The target is the small ribosomal subunit protein eS6 from Halalkalicoccus, possibly a single domain of it.

Target sequence, numbered from its first residue: MADFKVVVSDPETGATYQRDVDGQDANRFLGRDLGEEVDGSAVGLSDYSLELTGGSDKAGRPLRSDVSGPNLKQVLLTGGTGYKPKRDGERKRVTVRGREISEEVVQINAKISAYGDESVEDLFSEGDEDDDDE

Starting nanobody, numbered straight through from its first residue: QVQLQESGGGLVQPGGSLRLSCAASGLSISSYNPSWYRQAPGKERELVATTFALIDFTQYADSVKGRFTISRDNAKNTVSLQMNSLKPEDTAVYYCNLRTVDSIDIEDYWGQGTQVTVSS

Co-folded model of the target and the binder:
Amino acid sequence: MADFKVVVSDPETGATYQRDVDGQDANRFLGRDLGEEVDGSAVGLSDYSLELTGGSDKAGRPLRSDVSGPNLKQVLLTGGTGYKPKRDGERKRVTVRGREISEEVVQINAKISAYGDESVEDLFSEGDEDDDDE
Amino acid sequence: QVQLQESGGGLVQPGGSLRLSCAASGLSISSYNPSWYRQAPGKERELVATTFALIDFTQYADSVKGRFTISRDNAKNTVSLQMNSLKPEDTAVYYCNLRTVDSIDIEDYWGQGTQVTVSS
């Protein structure tokens, strides 16, 4: 069964929020690629839309949008951006995970791409506690 | 220059305990997801435990659940692995690993390893 921790970024305020997602709501993320949009109701943001921007698997390996599918892939690095060879042209295999969300993922990074009428704070307090009615 | 240095390995009897430590320099561990891996002779390196920087999530290999505990101390810039109820099957070289918390720049750092031997 899928169980995700979704880190939601609000580009208008700069705030971030963490929401635990399981059951039917988690199923809305399975099979989606980084860059796709998901209905905000999956995290309690009715009438919002979220864009998937990143994530990490259970072993802490980041997802890569330029790698297709949900599986690990080894790539060879010979130098250049993001790679520091030890000596004289050494190549290094680096294992990355593809962009498709699977049950191997635990952390999903998303940003708000469309806003509904209610504020994020109001919607999230509705789902948390009974103290928001006082 | 980034360096990871493991310590705390050694020889211990079955049922005993060890605490491994991984001291990091050249980076702040608060920006990384730390893991412990181990490799026994003739076997592939396997994940033992991982904990996350941005979410409250910790994963253990089934073979060590309930016996091992990974922890991090951001102020001391160290990662630890408390190993209890040790078995001969836990004999291996244990490696500290740090991976980036985001998908933009991938960094993957390894320590040199520390030997753990469980034998009567």
């Amino acid at each position: 069964m899928a169980d995700f921790k979704v880190v939601v970024s609000d580009p208008e305020t700069g705030a971030t929020y963490q929401r635990d997602v399981d059951g039917q709501d988690a199923n809305r993320f399975l099979g989606r690629d980084l860059g796709e949009e998901v209905d905000g109701s999956a995290v309690g943001l009715s009438d919002y839309s979220l864009e998937l921007t990143g994530g990490s698997d259970k072993a802490g390996r980041p997802l890569r949008s330029d790698v297709s599918g949900p599986n690990l892939k080894q790539v060879l690095l010979t130098g250049g951006t993001g790679y520091k060879p030890k000596r004289d042209g050494e190549r290094k295999r680096v294992t990355v995970r593809g962009r498709e969300i699977s049950e191997e993922v635990v952390q999903i990074n998303a940003k708000i791409s469309a806003y509904g009428d209610e504020s994020v704070e109001d919607l999230f307090s509705e789902g948390d506690e009974d103290d928001d009615d006082e | 220059q980034v360096q990871l240095q493991e310590s705390g390995g050694g020889l211990v009897q079955p049922g005993g305990s060890l605490r491994l430590s991984c001291a990091a320099s050249g980076l702040s561990i608060s920006s990384y997801n730390p893991s412990w891996y181990r490799q026994a002779p003739g076997k592939e390196r396997e994940l033992v435990a991982t904990t996350f920087a941005l979410i409250d999530f910790t994963q253990y290999a089934d073979s060590v659940k309930g016996r091992f505990t990974i922890s991090r101390d951001n102020a001391k810039n160290t990662v630890s692995l408390q190993m209890n109820s040790l078995k001969p099957e836990d004999t291996a070289v244990y490696y500290c690993n740090l991976r980036t918390v985001d998908s933009i720049d991938i960094e993957d750092y390894w320590g040199q390893g520390t030997q753990v031997t469980v034998s009567s």

Every structure and every effect described here is computed from models and interface scores; none has been measured by experiment.

## Design 1: I106P

The first substitution, I106P, falls in CDR3 of the nanobody and is made on the starting design. It outperforms the starting design in silico and becomes the current lead. In the starting design, the binder's Ile106 rests against the target's Arg64. Pro106 lies instead against Val94 and Val96 of the target. Elsewhere, the binder's Asn33 gains hydrogen bonds to Ser56 and to the backbone of Gly60, while Ile55 and Phe57 lose their contacts with Val106 and Lys58 respectively. A plausible reason is that a compact, nonpolar proline is better matched to two valines than isoleucine is to a charged arginine.

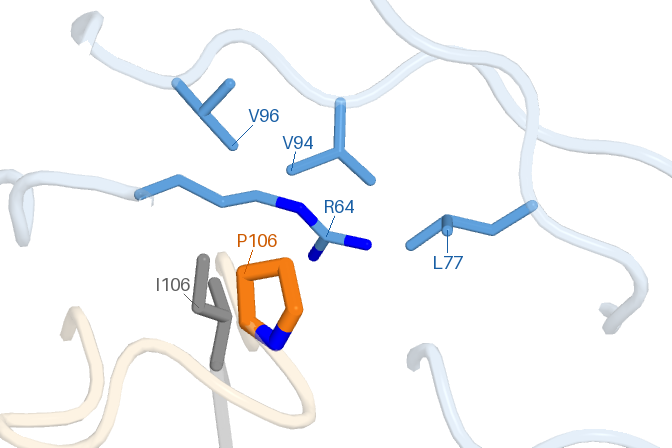
Close-up of I106P, with the old side chain in gray, the new one in orange and the target's residues, including Arg64, Val94 and Val96, in blue. Here and below, any dashes link polar atoms that lie close in one sampled model; a bond that most other predictions lack is treated as absent in the text.

## Design 2: I104D

I104D replaces a nonpolar CDR3 residue of the binder with an acid. The design ranks far worse than the current lead, which stays unchanged. Ile104 makes only light contact with the target's Arg64, and for Asp104 the model offers no reliable placement, so there are no new contacts to compare. An acid near an arginine could have been favorable on charge alone, so the contacts do not explain the result. The loss of a nonpolar side chain may matter more here than the added charge.

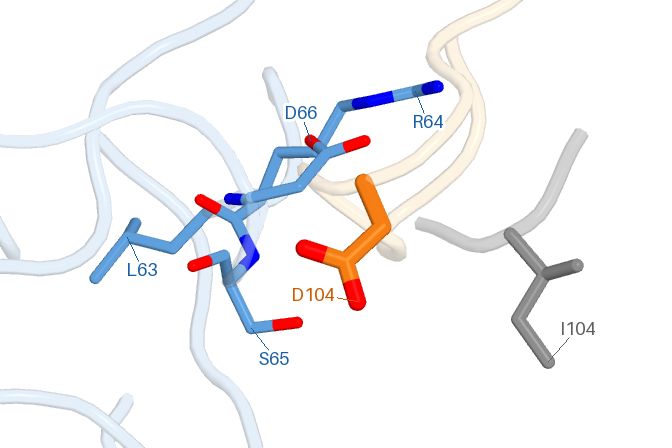
Close-up of I104D, laid onto the pose of the earlier design, near the target's Leu63, Arg64, Ser65 and Asp66.

## Design 3: T100V

T100V, also in CDR3, swaps a hydroxyl-bearing side chain for a nonpolar one of similar size. It is predicted to destabilize the complex strongly, and the current lead is kept. The binder's Thr100 lightly touches Gly60 and Pro62 of the target; Val100 has no lasting contact. The larger change is at a distance: Asn33 loses its hydrogen bonds to Ser56 and the Gly60 backbone. Ile55 and Phe57 recover contacts with Val106 and Lys58, but this does not offset the loss in the prediction. Since size hardly changes, the missing hydroxyl is the likeliest cause.

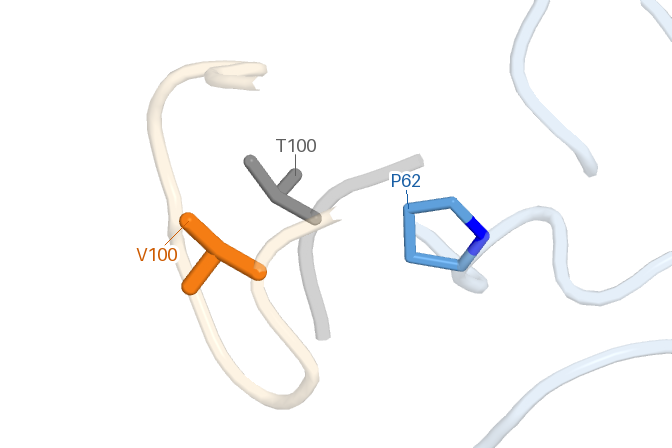
Close-up of T100V beside the target's Pro62.

## Design 4: D108E

D108E lengthens an acidic side chain in CDR3 of the binder. In the prediction it comes out level with the current lead, and it is not carried forward. Asp108 lightly touches the target's Lys92 and Val94; Glu108 keeps both contacts and adds a light one to Thr95. The negative charge near Lys92 is preserved, which may be why the extra length makes so little difference.

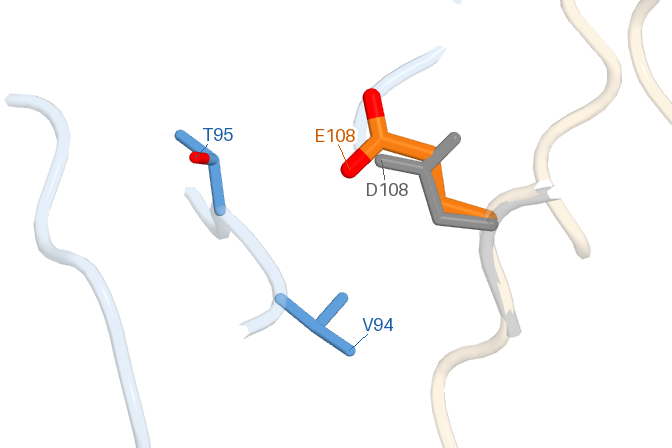
Close-up of D108E near the target's Val94 and Thr95.

## Design 5: I55F, D108N, Y109F

This design combines I55F in CDR2 with D108N and Y109F in CDR3. It underperforms the current lead in silico by a wide margin and is set aside. In the lead, the binder's Ile55 lies against Lys5, Gln18 and Gln107 of the target, Asp108 touches Lys92 and Val94, and Tyr109 has no lasting contact. None of the three new side chains can be placed with confidence. The larger Phe55 may fit poorly where Ile55 sat, but D108N also removes a negative charge near Lys92, and the design cannot separate the two.

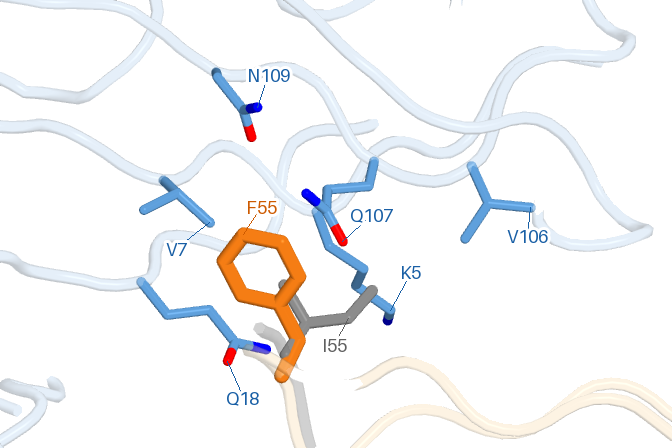
Close-up of I55F, laid onto the pose of the earlier design, among target residues Lys5, Val7, Gln18, Val106, Gln107 and Asn109.

## Design 6: F57E, R99W, P106I

Here F57E in CDR2 is joined by R99W and P106I in CDR3, the last restoring the starting residue. The design ranks far worse, and the current lead stands. The binder's Phe57 lies against the target's Lys5 and Val106. Arg99 hydrogen-bonds to the backbone of Ala59 and rests on Gly60 and Arg61, despite sharing a positive charge with Arg61. Pro106 covers Val94 and Val96. No new side chain has a trustworthy position. Losing the aromatic ring at position 57 is one possible cause among three, and P106I also undoes a change that was favorable on its own.

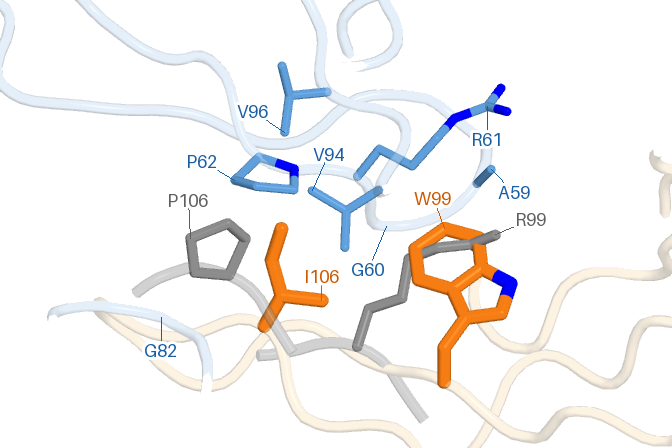
Close-up of P106I and R99W, with target residues Ala59, Gly60, Arg61, Pro62, Gly82, Val94 and Val96.

## Design 7: T100S, D105Y, D108E

All three substitutions, T100S, D105Y and D108E, lie in CDR3 of the binder. Together they are predicted to stabilize the complex, and all three are carried into the new current lead. Ser100 keeps the light contacts of Thr100 with the target's Gly60 and Pro62. Tyr105 rests against Gly80, where Asp105 had no lasting contact. Glu108 touches Val94 and Thr95, no longer Lys92. The new aromatic contact at position 105 may contribute, but neither it nor T100S is tested alone; D108E by itself was neutral in the earlier lead.

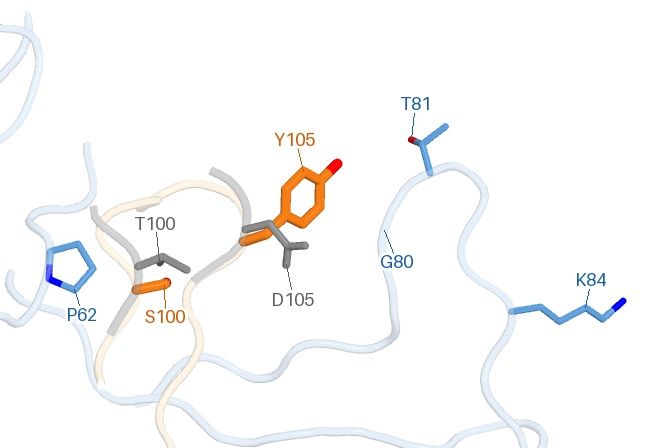
Close-up of D105Y and T100S, with target residues Pro62, Gly80, Thr81 and Lys84.

## Design 8: L54V, Q59T, R99Y, Y109V

L54V and Q59T alter CDR2, while R99Y and Y109V alter CDR3. This design comes out behind in the prediction, and the current lead remains. Several contacts improve: the binder's Val54 sits more firmly against Val7 and Gln107 of the target, Thr59 hydrogen-bonds to the Lys58 backbone, and Tyr99 spreads over Gly60, Arg61, Pro62 and Thr95. In exchange, Arg99's hydrogen bond to the Ala59 backbone is gone, as are those from Asn33 to Ser56 and from Thr50 to the Lys58 backbone. Lost polar contacts may outweigh the gains, though no single substitution can be blamed.

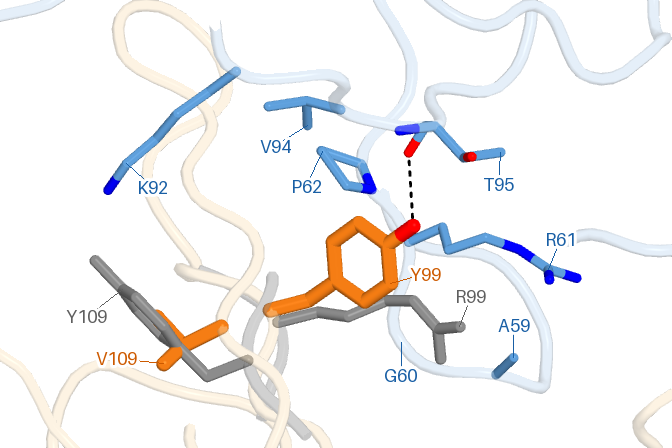
Close-up of R99Y and Y109V, with target residues Ala59, Gly60, Arg61, Pro62, Lys92, Val94 and Thr95.

## Design 9: N33S

N33S shortens a polar side chain in CDR1 of the binder. It is predicted to destabilize the complex by a large margin, so the current lead keeps Asn33. That residue hydrogen-bonds to the target's Ser56 and to the backbone of Gly60, and also rests on Gly60; Ser33 retains none of this. The Asp56 backbone also loses its hydrogen bond to Gln18, and Pro106 its contact with Leu77. Serine is probably too short to replace asparagine here, polar though it is.

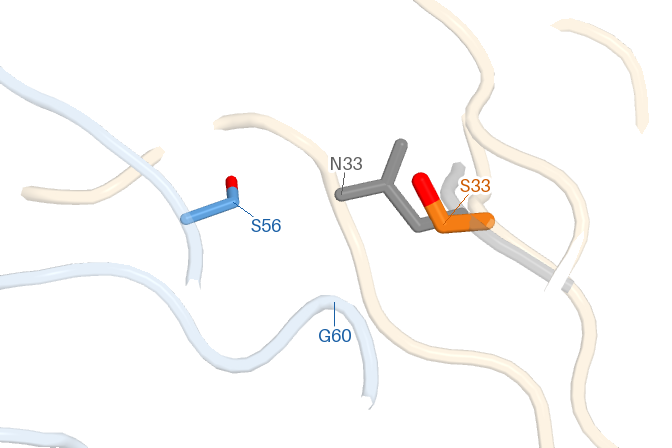
Close-up of N33S, with target residues Ser56 and Gly60.

## Design 10: R99F

R99F exchanges a charged CDR3 side chain of the binder for an aromatic one. It ranks about the same as the current lead and is not adopted. Phe99 gives up the hydrogen bond to the target's Ala59 backbone but covers Gly60, Arg61, Pro62 and Thr95, and the binder's Glu108 gains hydrogen bonds to Thr95. Relief from the like charges of Arg99 and Arg61 may roughly balance the lost hydrogen bond.

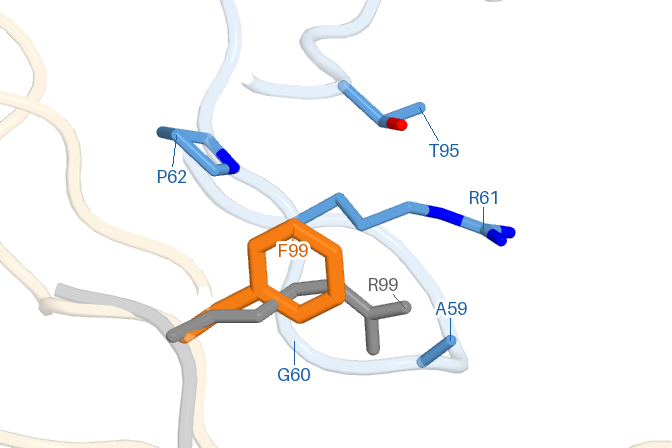
Close-up of R99F, with target residues Ala59, Gly60, Arg61, Pro62 and Thr95.

## Design 11: S35N

S35N enlarges a small polar residue in CDR1 of the binder. The result ranks far worse, and Ser35 stays in the current lead. The residue's own contact survives, since both Ser35 and Asn35 hydrogen-bond to the target's Ala59 backbone. Its surroundings change: Asn33 loses its hydrogen bonds to Ser56 and the Gly60 backbone, and Phe52 moves from Lys58 toward Gly60 and Gln107. The added bulk probably disturbs these neighbors.

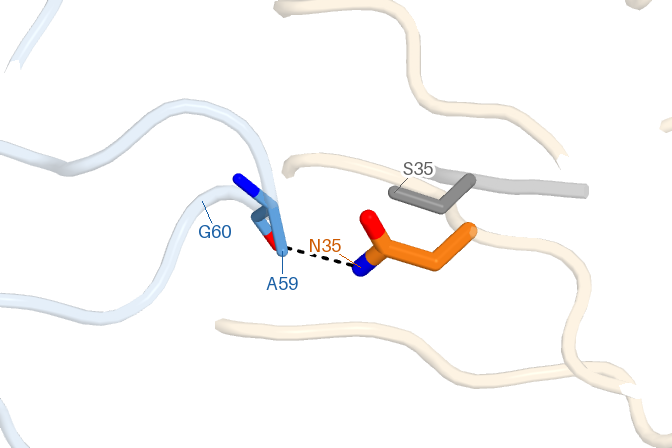
Close-up of S35N, with target residues Ala59 and Gly60.

## Design 12: N33V, I55P, S100D, P106L

This design changes all three loops of the binder: N33V in CDR1, I55P in CDR2, and S100D and P106L in CDR3. It underperforms in silico by a wide margin, leaving the current lead in place. The residues replaced include Asn33, with its hydrogen bonds to the target, Ile55 against Lys5, Gln18 and Gln107, and Pro106 against Leu77, Val94 and Val96; Ser100 makes only light contact. None of the replacements is placed reliably. Valine cannot supply the side-chain hydrogen bonds of Asn33, which is a likely contribution, but the other changes may matter as much.

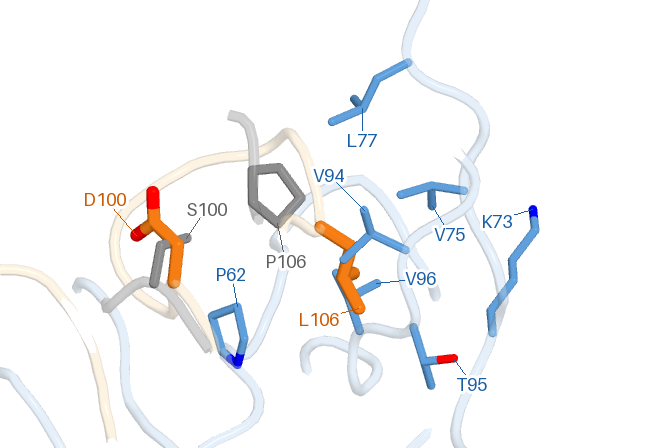
Close-up of P106L and S100D, laid onto the pose of the earlier design, with target residues Pro62, Lys73, Val75, Leu77, Val94, Thr95 and Val96.

## Design 13: S35G, I55L, R99T, E107Y

S35G in CDR1, I55L in CDR2, and R99T and E107Y in CDR3 are introduced together. The combination is predicted to destabilize the complex severely, and the current lead is retained. Ser35 and Arg99 of the binder both hydrogen-bond to the target's Ala59 backbone, Ile55 lies against Lys5, Gln18 and Gln107, and Glu107 only brushes Val94. The new side chains have no dependable positions. Glycine has no side chain with which to replace the Ser35 hydrogen bond, but the share due to each substitution is unknown.

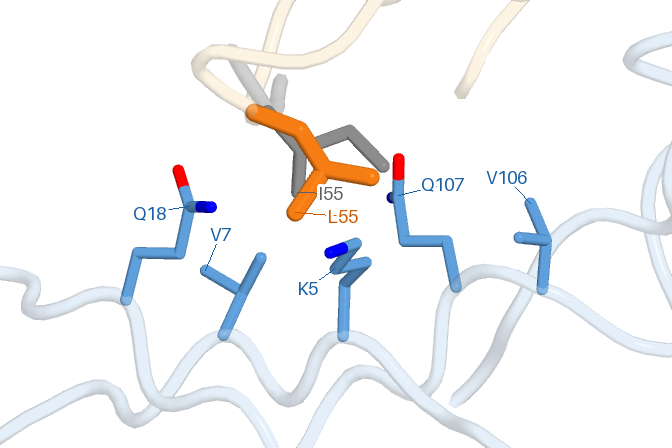
Close-up of I55L, with target residues Lys5, Val7, Gln18, Val106 and Gln107.

## Design 14: L54P, I55L, P106R

L54P and I55L sit side by side in CDR2, and P106R is in CDR3. The design ranks far worse, so the current lead is unchanged. Leu55 keeps only Gln18 of the target residues that Ile55 contacts, and Pro54 loses the light touch on Val7. Arg106 still reaches Val94 and Val96, adds a hydrogen bond to the Thr95 backbone, and lies against Arg64. The Asp56 backbone also loses its hydrogen bond to Gln18. Placing a positive charge beside Arg64 may be costly, though the CDR2 losses could equally account for the result.

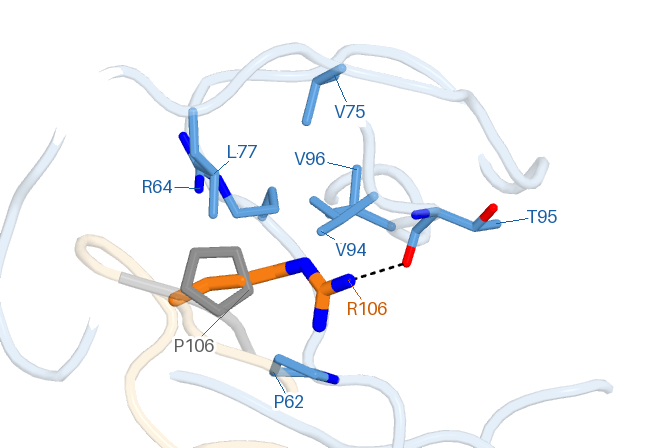
Close-up of P106R, with target residues Pro62, Arg64, Val75, Leu77, Val94, Thr95 and Val96.

## Design 15: T50S, L54Y, S103Q

T50S and L54Y in CDR2 are paired with S103Q in CDR3. This design falls far behind in the prediction, and the current lead persists. Ser50 keeps the hydrogen bond to the target's Lys58 backbone but loses contact with Ala59. Tyr54 merely grazes Gln18. Ser103 rests on Pro62 while its backbone hydrogen-bonds to Arg64; Gln103 gives up both and bonds to the Gly55 backbone instead. The hydrogen bonds of Asn33 and Ser35 also disappear. The larger side chain at position 103 may displace the loop, but its effect is not isolated.

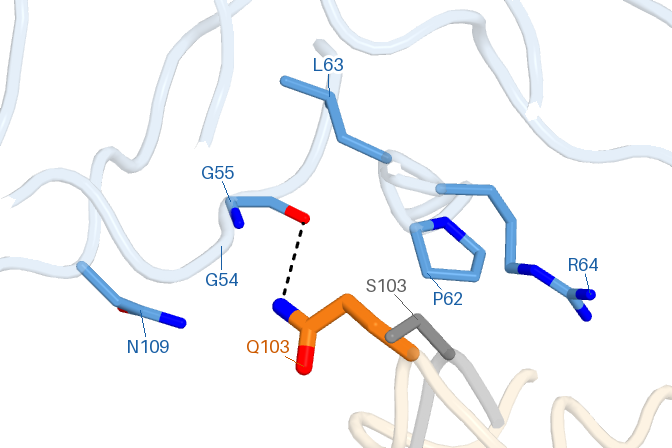
Close-up of S103Q, with target residues Gly54, Gly55, Pro62, Leu63, Arg64 and Asn109.

## Design 16: F57Y, T58A, V101I, S103A

F57Y and T58A in CDR2 are combined with V101I and S103A in CDR3. The design outperforms the current lead in silico and replaces it, with all four substitutions carried forward. Tyr57 keeps the contacts of Phe57 with the target's Lys5 and Val106. Ala58, like Thr58, has no lasting contact, and Ile101 touches Pro62 as lightly as Val101 did. Ala103 keeps the backbone hydrogen bond to Arg64 and now rests on Arg64 as well as Pro62. Small, nonpolar alanine may suit this spot, but the contacts change little and do not show which substitution matters.

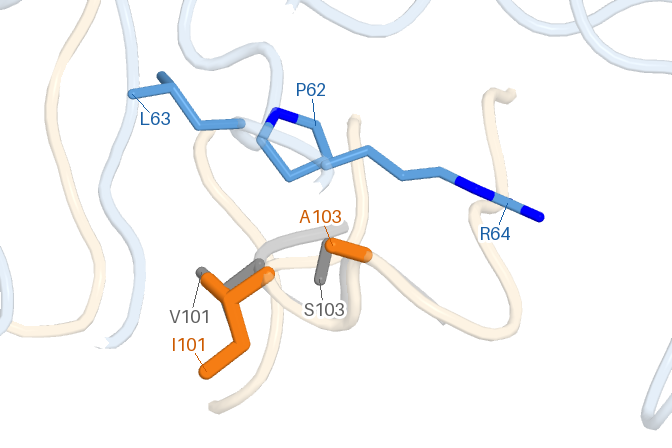
Close-up of S103A and V101I, with target residues Pro62, Leu63 and Arg64.

## The final design

The last lead is also the best design overall, and it ranks far better than the starting nanobody in the prediction.

Final sequence: QVQLQESGGGLVQPGGSLRLSCAASGLSISSYNPSWYRQAPGKERELVATTFALIDYAQYADSVKGRFTISRDNAKNTVSLQMNSLKPEDTAVYYCNLRSIDAIYPEEYWGQGTQVTVSS

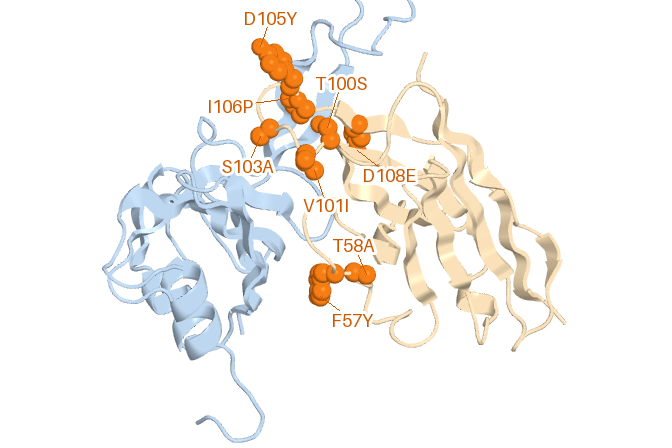
The whole final complex, with the target in pale blue, the binder in pale orange and the side chains that differ from the start shown as orange spheres.

## What this target wants from a binder

The predictions favor a polar center flanked by nonpolar contacts. At the center, the binder's Asn33 and Ser35 hydrogen-bond to the target around Ser56, Ala59 and Gly60. The single substitutions N33S and S35N both rank far worse, so position 33 appears to need asparagine's reach and position 35 a small hydroxyl. At position 100, a small hydroxyl-bearing residue is favored over valine.

In CDR2, Ile55 faces Lys5, Gln18 and Gln107. Phenylalanine, proline and leucine there all appear in designs that rank far worse, but always alongside other changes. Position 57 seems to suit an aromatic residue against Lys5 and Val106: tyrosine is part of a favorable combination and glutamate of a poor one.

In CDR3, proline at position 106 is favored against Val94 and Val96. Its advantage over isoleucine is seen in isolation; the cases against leucine and arginine are confounded. Ile104 is better left nonpolar, and position 103 probably small. Position 99 is tolerant, with arginine and phenylalanine nearly equal. An acid suits position 108 at either length, and tyrosine at 105 is promising but not tested alone.

What the predictions advise against is shortening or enlarging the polar residues of CDR1, removing the hydroxyl at position 100, or placing an acid at position 104.